# Mutating a nanobody against a Rhodohalobacter T9SS domain protein

The target is the T9SS C-terminal target domain-containing protein from Rhodohalobacter sp. SW132, possibly just one domain of it.

Target sequence: MIYDSNRVYIEIGEVATTIAGDEADQLPNEIGLYQNYPNPFNPSTTIRFALPERSNVRLEVYSMLGQRVAVLADENKQAGFHQVEFNASGLASGTYIYRMTAGEEVISRKLTLIK

Starting nanobody, numbered sequentially like the target: QVQLVESGGGSVQAGGSLRLSCAASGNISRIRTVGWFRQAPGKEREGVAALMTASGITYYADSVKGRFTVSLDNAKNTVYLQMNSLKPEDTALYYCAASTLYLGYAFRKDDLYDYWGQGTQVTVSA

Predicted structure:
């Protein structure tokens, strides 16, 4: 098996529902989009979110001028806690908006890239 | 205004290897993702692998993990798909595609890609 840090990040995100303490033993009660960590970041950050039920999830990143710069997820995801990695190499330092659409719910937050 | 040209397709027996190339030209400075797609006769086009151009991070469909490797040669503006341990089910028309978006996990969504090559045929015989 060739070690691939992207593959590991994806699999960790997909397997984030594996049991680990109190958080792993309970499904989320409500939809959540959490603050990215680290923030500010350079050049990588982790975005975590919670789904109380299976949902079609789209996670997008926009510049403050409204230009879409990334789509980090766009698929059906089961209930549970999830995470994705965002590597912003190639983007300018500044504030961006990340937005999750899950079913009819839309939640946005800001992230700050400092290079 | 980006042009993508694939090459390296051909016929090979099962267990063999091929390397596909995707040469990019034009205004490529804003390209953030290069993806490889394939379409077998009678099937929908499916995403196979992708590379994030700024970081070099790669993503793979489960069906090809461990057998296919994507790489980038910045000096030649060329992305490669190394295909090893080929199987008859890998037979398809292979496309290179490019997006101005960082796609990551969403790399399989073909409607997120703005530029497409013409395709190169890969045929794997039993």

All structures and binding effects here are computed, not measured, and may be mistaken.

## T100L

The nanobody's T100, in CDR3, grazes target V69. In the computational model, does T100L tighten or loosen the complex?

Prediction: It loosens the complex, so the parent stays. Leucine makes no lasting target contact, suggesting that its extra length is of no use here.

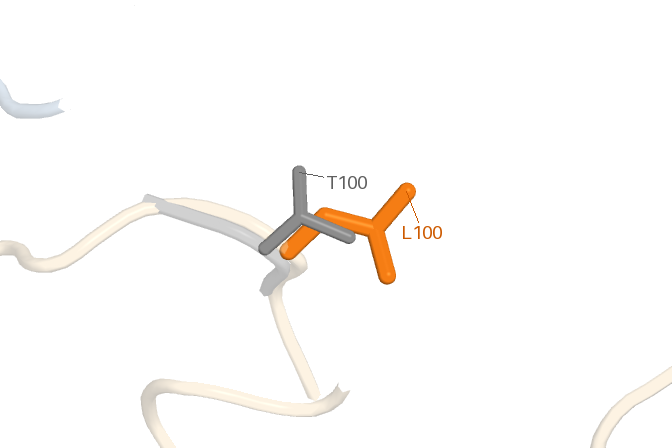
T100L, with no target residue near enough to draw; close-ups show old side chains gray, new ones orange and target residues blue. Only one of the repeated predictions is pictured each time, with dashes for its possible hydrogen bonds; the discussion ignores those that don't recur across predictions.

## Y105F and L112F

In CDR3, Y105 rests against target E14, and L112 against target V71. Would you call a mutant with Y105F and L112F a stronger or weaker binder?

Prediction: Weaker, and neither mutation is kept. F105 only brushes target E14 and L72, while F112 reaches R68, V71 and D74. The lost hydroxyl or the bulkier ring at 112 could be responsible.

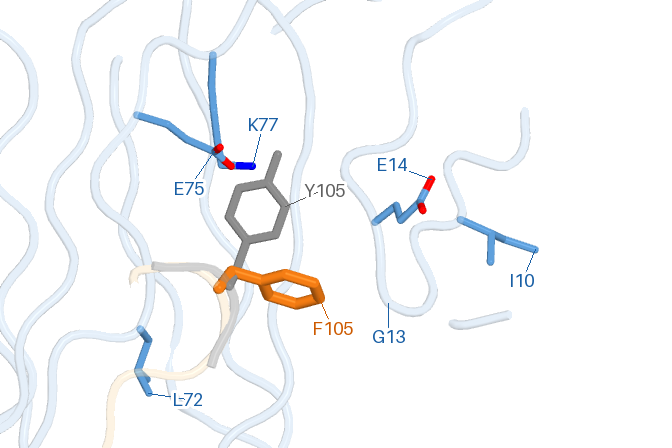
Y105F with target residues including E14 and L72.

## Y59I and Y105R

Y59, in CDR2, has no stable target contact, while Y105 lies against target E14. Should you worry that Y59I with Y105R might wreck binding?

Prediction: No, binding seems about the same, and the parent stays. I59 also makes no steady contact. R105 forms a salt bridge with target E75 but sits near the positive K77, so attraction and repulsion may cancel.

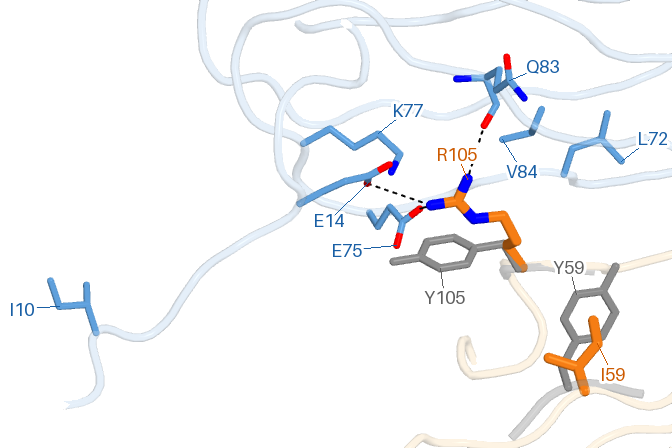
Y105R and Y59I with target residues including E75 and K77.

## L101D and L112N

These CDR3 leucines cover the target's R68 and V69 (L101) and V71 (L112). Do L101D and L112N together tighten or loosen the modelled complex?

Prediction: They loosen it greatly and are dropped. The mutant has no reliable placement on the target. Polar side chains probably suit the greasy valines poorly, though the two mutations cannot be judged separately.

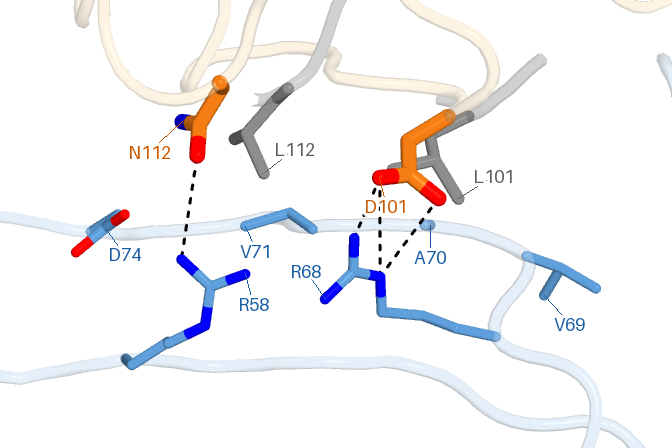
L101D and L112N with target residues including R68, V69 and V71.

## R32N and Y105Q

R32, in CDR1, skims target G90, and Y105 contacts target E14. Would R32N with Y105Q make a stronger or weaker binder?

Prediction: Stronger, and this mutant becomes the parent. N32 still skims G90, Q105 lightly touches target L72 and V84, and the nanobody's K109 gains a hydrogen bond to the backbone of target D74. That bond may help, but neither mutation can take sole credit.

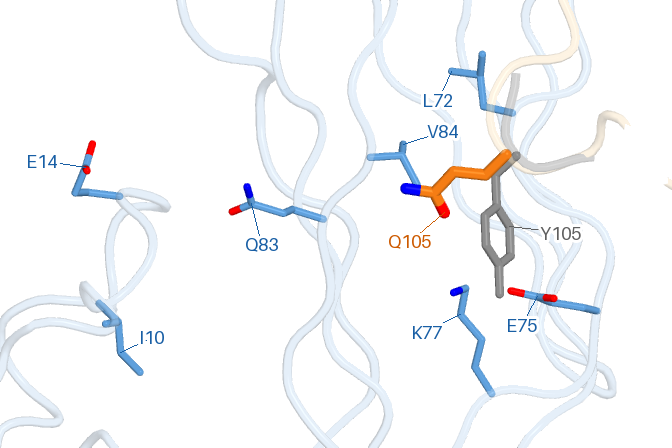
Y105Q with target residues including E14, L72 and V84.

## Y102R and A106E

In CDR3, Y102 forms backbone-to-backbone hydrogen bonds with target V69 and V71, contacts A70, L72, F86 and N87, and hydrogen-bonds to the N87 backbone. A106 sits against target V71 and A73. Is there reason to fear for binding with Y102R and A106E?

Prediction: Yes, it is expected to worsen sharply, so the parent stays. No trustworthy binding arrangement emerges. Both mutations put charge on largely nonpolar surface, where shedding water is likely costly.

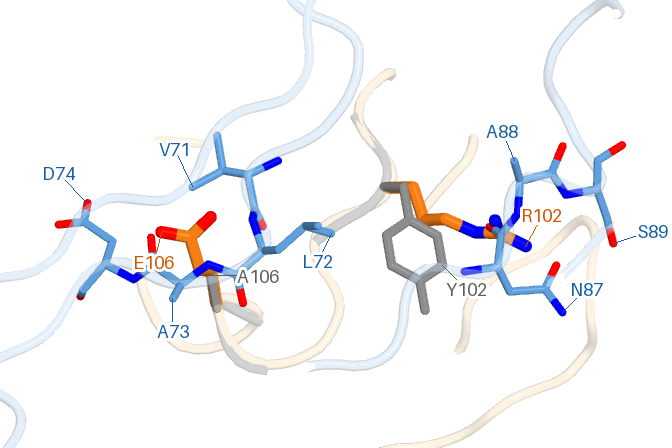
Y102R and A106E laid onto the parent's pose, with target residues including V71, A73 and N87.

## R30W and L112I

R30, in CDR1, has no lasting target contact, and L112 leans on target V71. In the model, do R30W and L112I tighten or loosen the complex?

Prediction: They loosen it considerably and are discarded. W30 has no steady contact and I112 still meets V71, although the nanobody's L101 loses a contact with target A70. These small differences do not explain so large a drop.

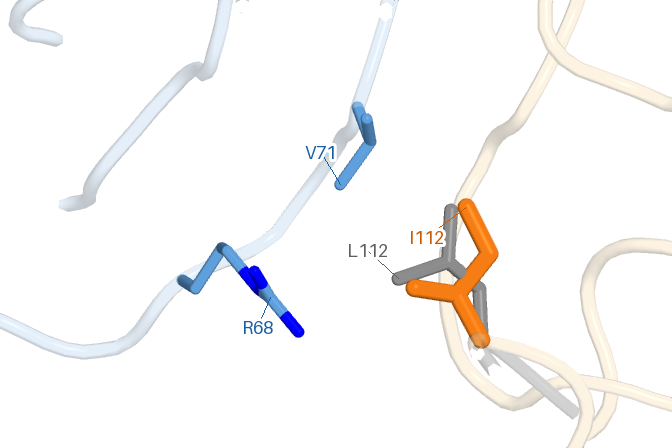
L112I with target R68 and V71.

## L103I and Q105W

In CDR3, L103 brushes target V71 and L72, and Q105 brushes L72 and V84. With L103I and Q105W, would you expect a stronger or weaker binder?

Prediction: Much weaker, so neither is kept. I103 grazes only V71, while W105 settles against target K77 and V84. Despite that added contact, the large ring or isoleucine's branching near the backbone may disturb the loop.

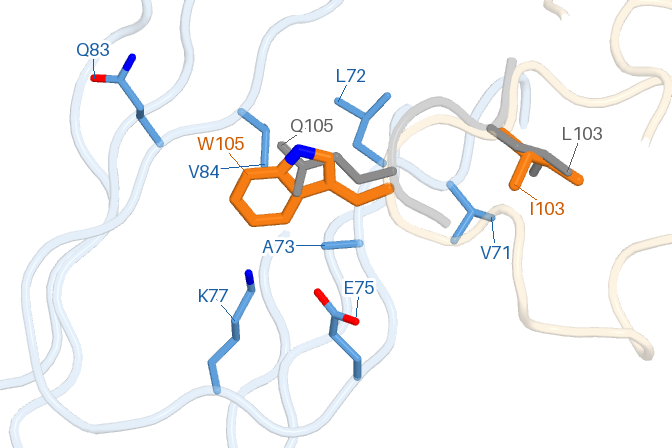
Q105W and L103I with target residues including V71, K77 and V84.

## A106Y

The methyl group of the nanobody's A106 nestles against target V71 and A73. Should A106Y make you nervous about binding?

Prediction: Yes, modelled binding falls steeply, and alanine stays. The mutant cannot be placed with confidence. This lone mutation suggests that there is too little room here for an aromatic ring.

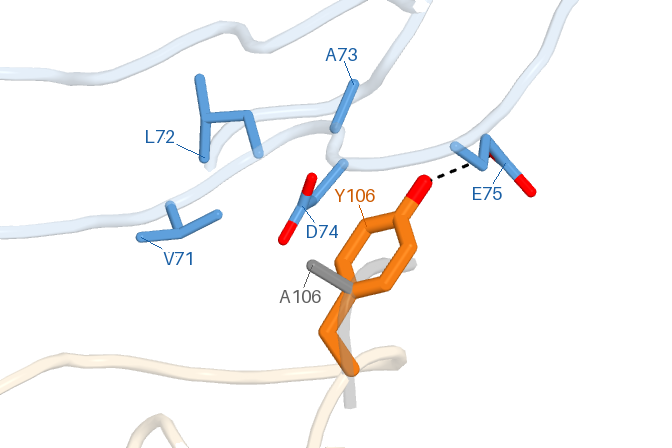
A106Y with target residues including V71 and A73.

## L103N

The nanobody's L103 makes only glancing contact with target V71 and L72. Does L103N tighten or loosen the computed complex?

Prediction: It loosens it severely, so leucine stays. N103 keeps both light contacts, but the nanobody's L101 loses target A70. Leucine may help shape CDR3, a role that would also fit the result with L103I and Q105W.

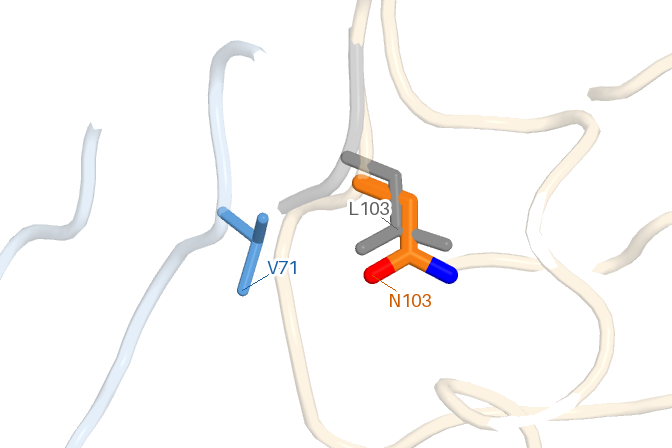
L103N with target V71.

## K109A and L112G

In CDR3, K109 lies against target D74 and hydrogen-bonds to its backbone, while L112 covers target V71. Would K109A with L112G give a stronger or weaker binder?

Prediction: Far weaker, and the parent stays. The model finds no dependable position for the mutant. Trimming both side chains probably removes polar and nonpolar support together, and glycine may also slacken the loop.

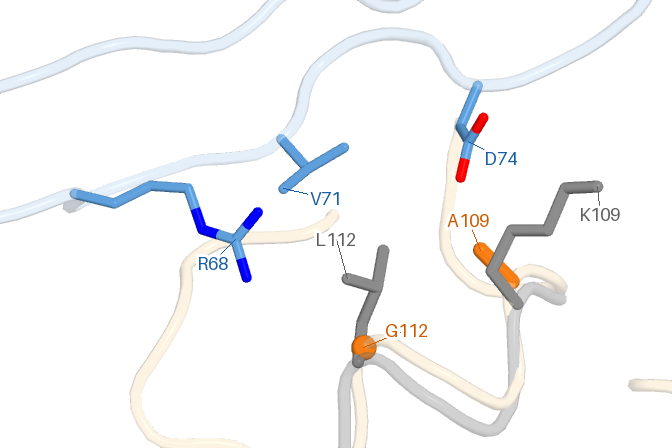
K109A and L112G with target R68, V71 and D74.

## Y102L

The nanobody's Y102 pairs its backbone with target V69 and V71, and touches A70, L72, F86 and N87, with a hydrogen bond to the N87 backbone. Should you worry that Y102L might ruin binding?

Prediction: No, it should enhance binding, and this mutant is the new parent. L102 keeps the backbone pairing and target A70 and F86, trading L72 and N87 for A88 and L91. A compact aliphatic side chain apparently fits this nonpolar patch better, even without tyrosine's hydrogen bond.

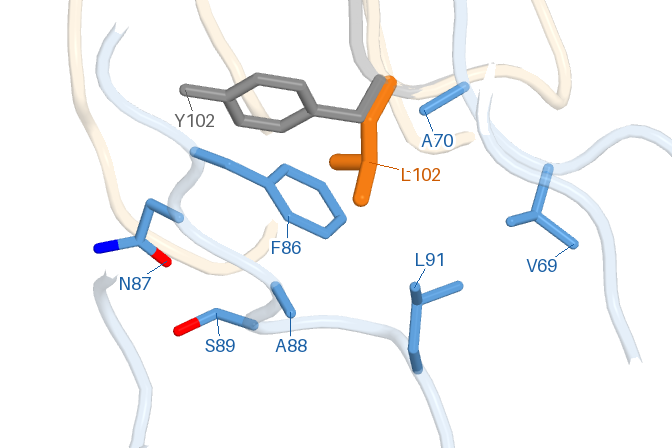
Y102L with target residues including A70, F86, A88 and L91.

## L102Y and Q105S

Besides its backbone pairing, the nanobody's L102 contacts target A70, F86, A88 and L91. Q105 skims target L72, E75, K77 and V84. In the model, do L102Y and Q105S tighten or loosen the complex?

Prediction: They loosen it greatly, and both are dropped. Y102 returns to target L72 and N87, S105 hydrogen-bonds to the L72 backbone, and the nanobody's L101 loses target A70. Restoring tyrosine probably explains part of the fall, and serine may add to it despite its new bond.

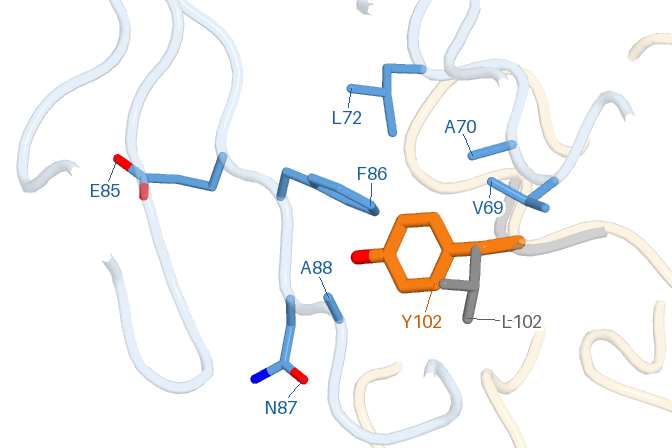
L102Y with target residues including A70, L72, F86 and N87.

## S55G

S55, in CDR2, lightly touches target N87 and S89. Would you call the S55G mutant a stronger or weaker binder?

Prediction: Weaker, so serine stays. G55 grazes only S89. Elsewhere in the nanobody, Q105 settles onto target V84 and L102 loses target A88. Serine may steady CDR2 against this edge of the site.

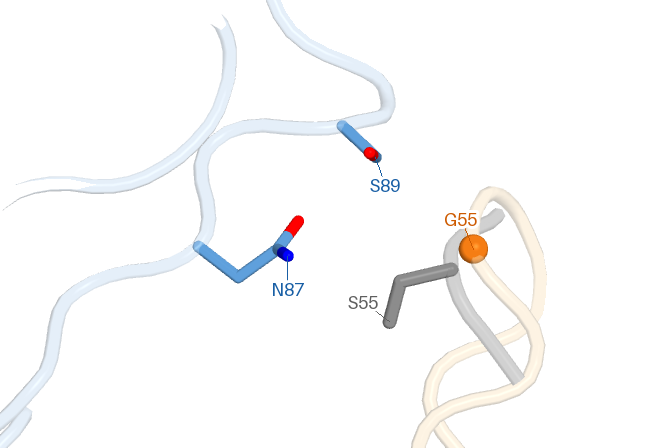
S55G with target N87 and S89.

## L101W and L102F

The nanobody's L101 covers target R68, V69 and A70, while L102 pairs with the V69 and V71 backbone and contacts A70, F86, A88 and L91. Are L101W and L102F cause for concern about binding?

Prediction: Yes, it is expected to deteriorate badly, and the parent stays. No convincing complex forms in the model. Two adjacent rings may crowd the backbone pairing. Since tyrosine can occupy 102, tryptophan is the likelier suspect, but it is not tested alone.

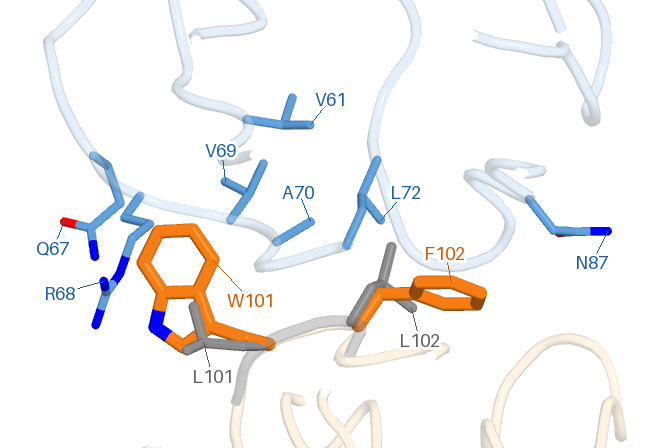
L102F and L101W laid onto the parent's pose, with target residues including R68, V69 and A70.

## T100V and L102I

The nanobody's T100 grazes target V69, and its backbone-paired L102 rests on target A70, F86, A88 and L91. Do T100V and L102I tighten or loosen the modelled complex?

Prediction: They tighten it, and this mutant becomes the parent. V100 still grazes V69, and I102 keeps the pairing and every contact except A88. Valine and isoleucine favor extended backbones, which may suit pairing with a target strand, though their separate contributions are unknown.

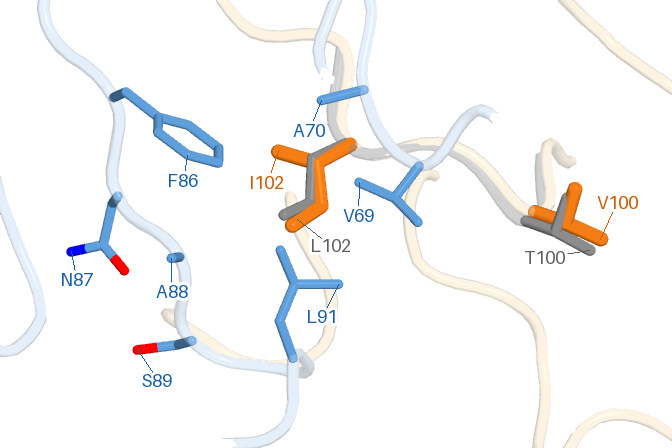
L102I and T100V with target residues including V69, A70, F86 and L91.

## I102L and K109N

The nanobody's I102 sits on target A70, F86 and L91, while K109 touches target D74 and bonds to its backbone. Would I102L with K109N yield a stronger or weaker binder?

Prediction: Weaker, so the parent stays. L102 retains the backbone pairing but loses target F86, and N109 hydrogen-bonds to D74 without lying against it. Poorer packing or the loss of positive charge near an aspartate could account for this.

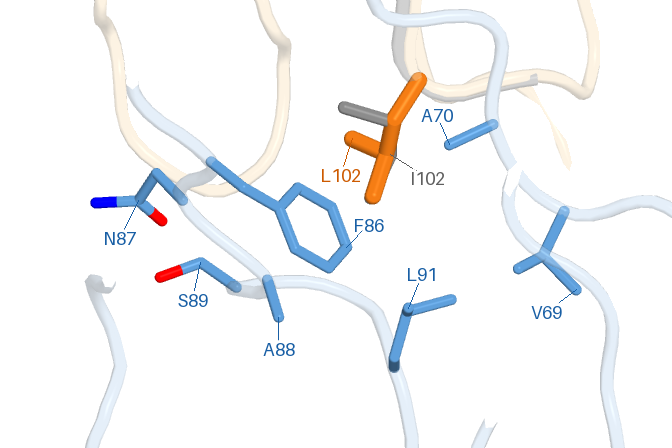
I102L with target residues including A70, F86 and L91.

## The resulting nanobody

The best design carries R32N, T100V, Y102I and Y105Q. It is predicted to bind far better than the starting nanobody, with a confidently modelled interface.

Its sequence: QVQLVESGGGSVQAGGSLRLSCAASGNISRINTVGWFRQAPGKEREGVAALMTASGITYYADSVKGRFTVSLDNAKNTVYLQMNSLKPEDTALYYCAASVLILGQAFRKDDLYDYWGQGTQVTVSA

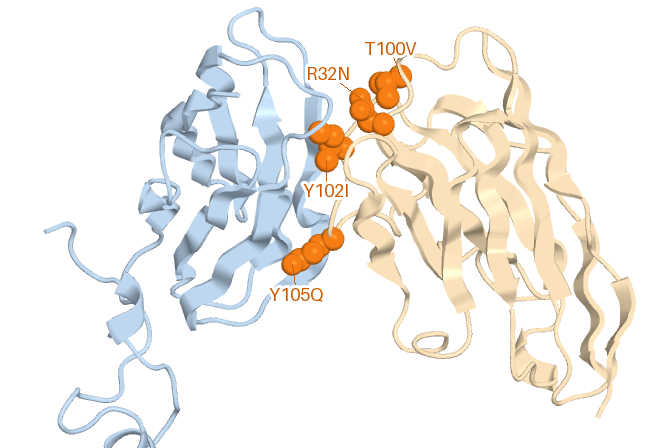
The whole complex, with the target pale blue, the nanobody pale orange and side chains that differ from the start as orange spheres.

## What this target wants

The predictions favor a CDR3 that pairs its backbone with target V69 and V71 through position 102. That position does best with an aliphatic side chain facing target A70, F86 and L91: leucine improves on tyrosine, and the best design has isoleucine, together with V100.

Around this anchor, the models favor keeping L101 on target R68, V69 and A70, a small A106 on V71 and A73, and L112 on V71. L103 matters despite its slight contact, while the evidence for Q105 comes only from paired mutations.

At the polar edges, the nanobody's K109 holds target D74, and its untested R108 forms a salt bridge with E75. In CDR2, A54 meets target S89, and S55 and I57 meet N87.

The predictions argue against charged or polar replacements on the nonpolar core, bulky rings at 101 or 106, leucine at 100, and glycine at 55 or 112. Extra contacts alone do not ensure better predicted binding.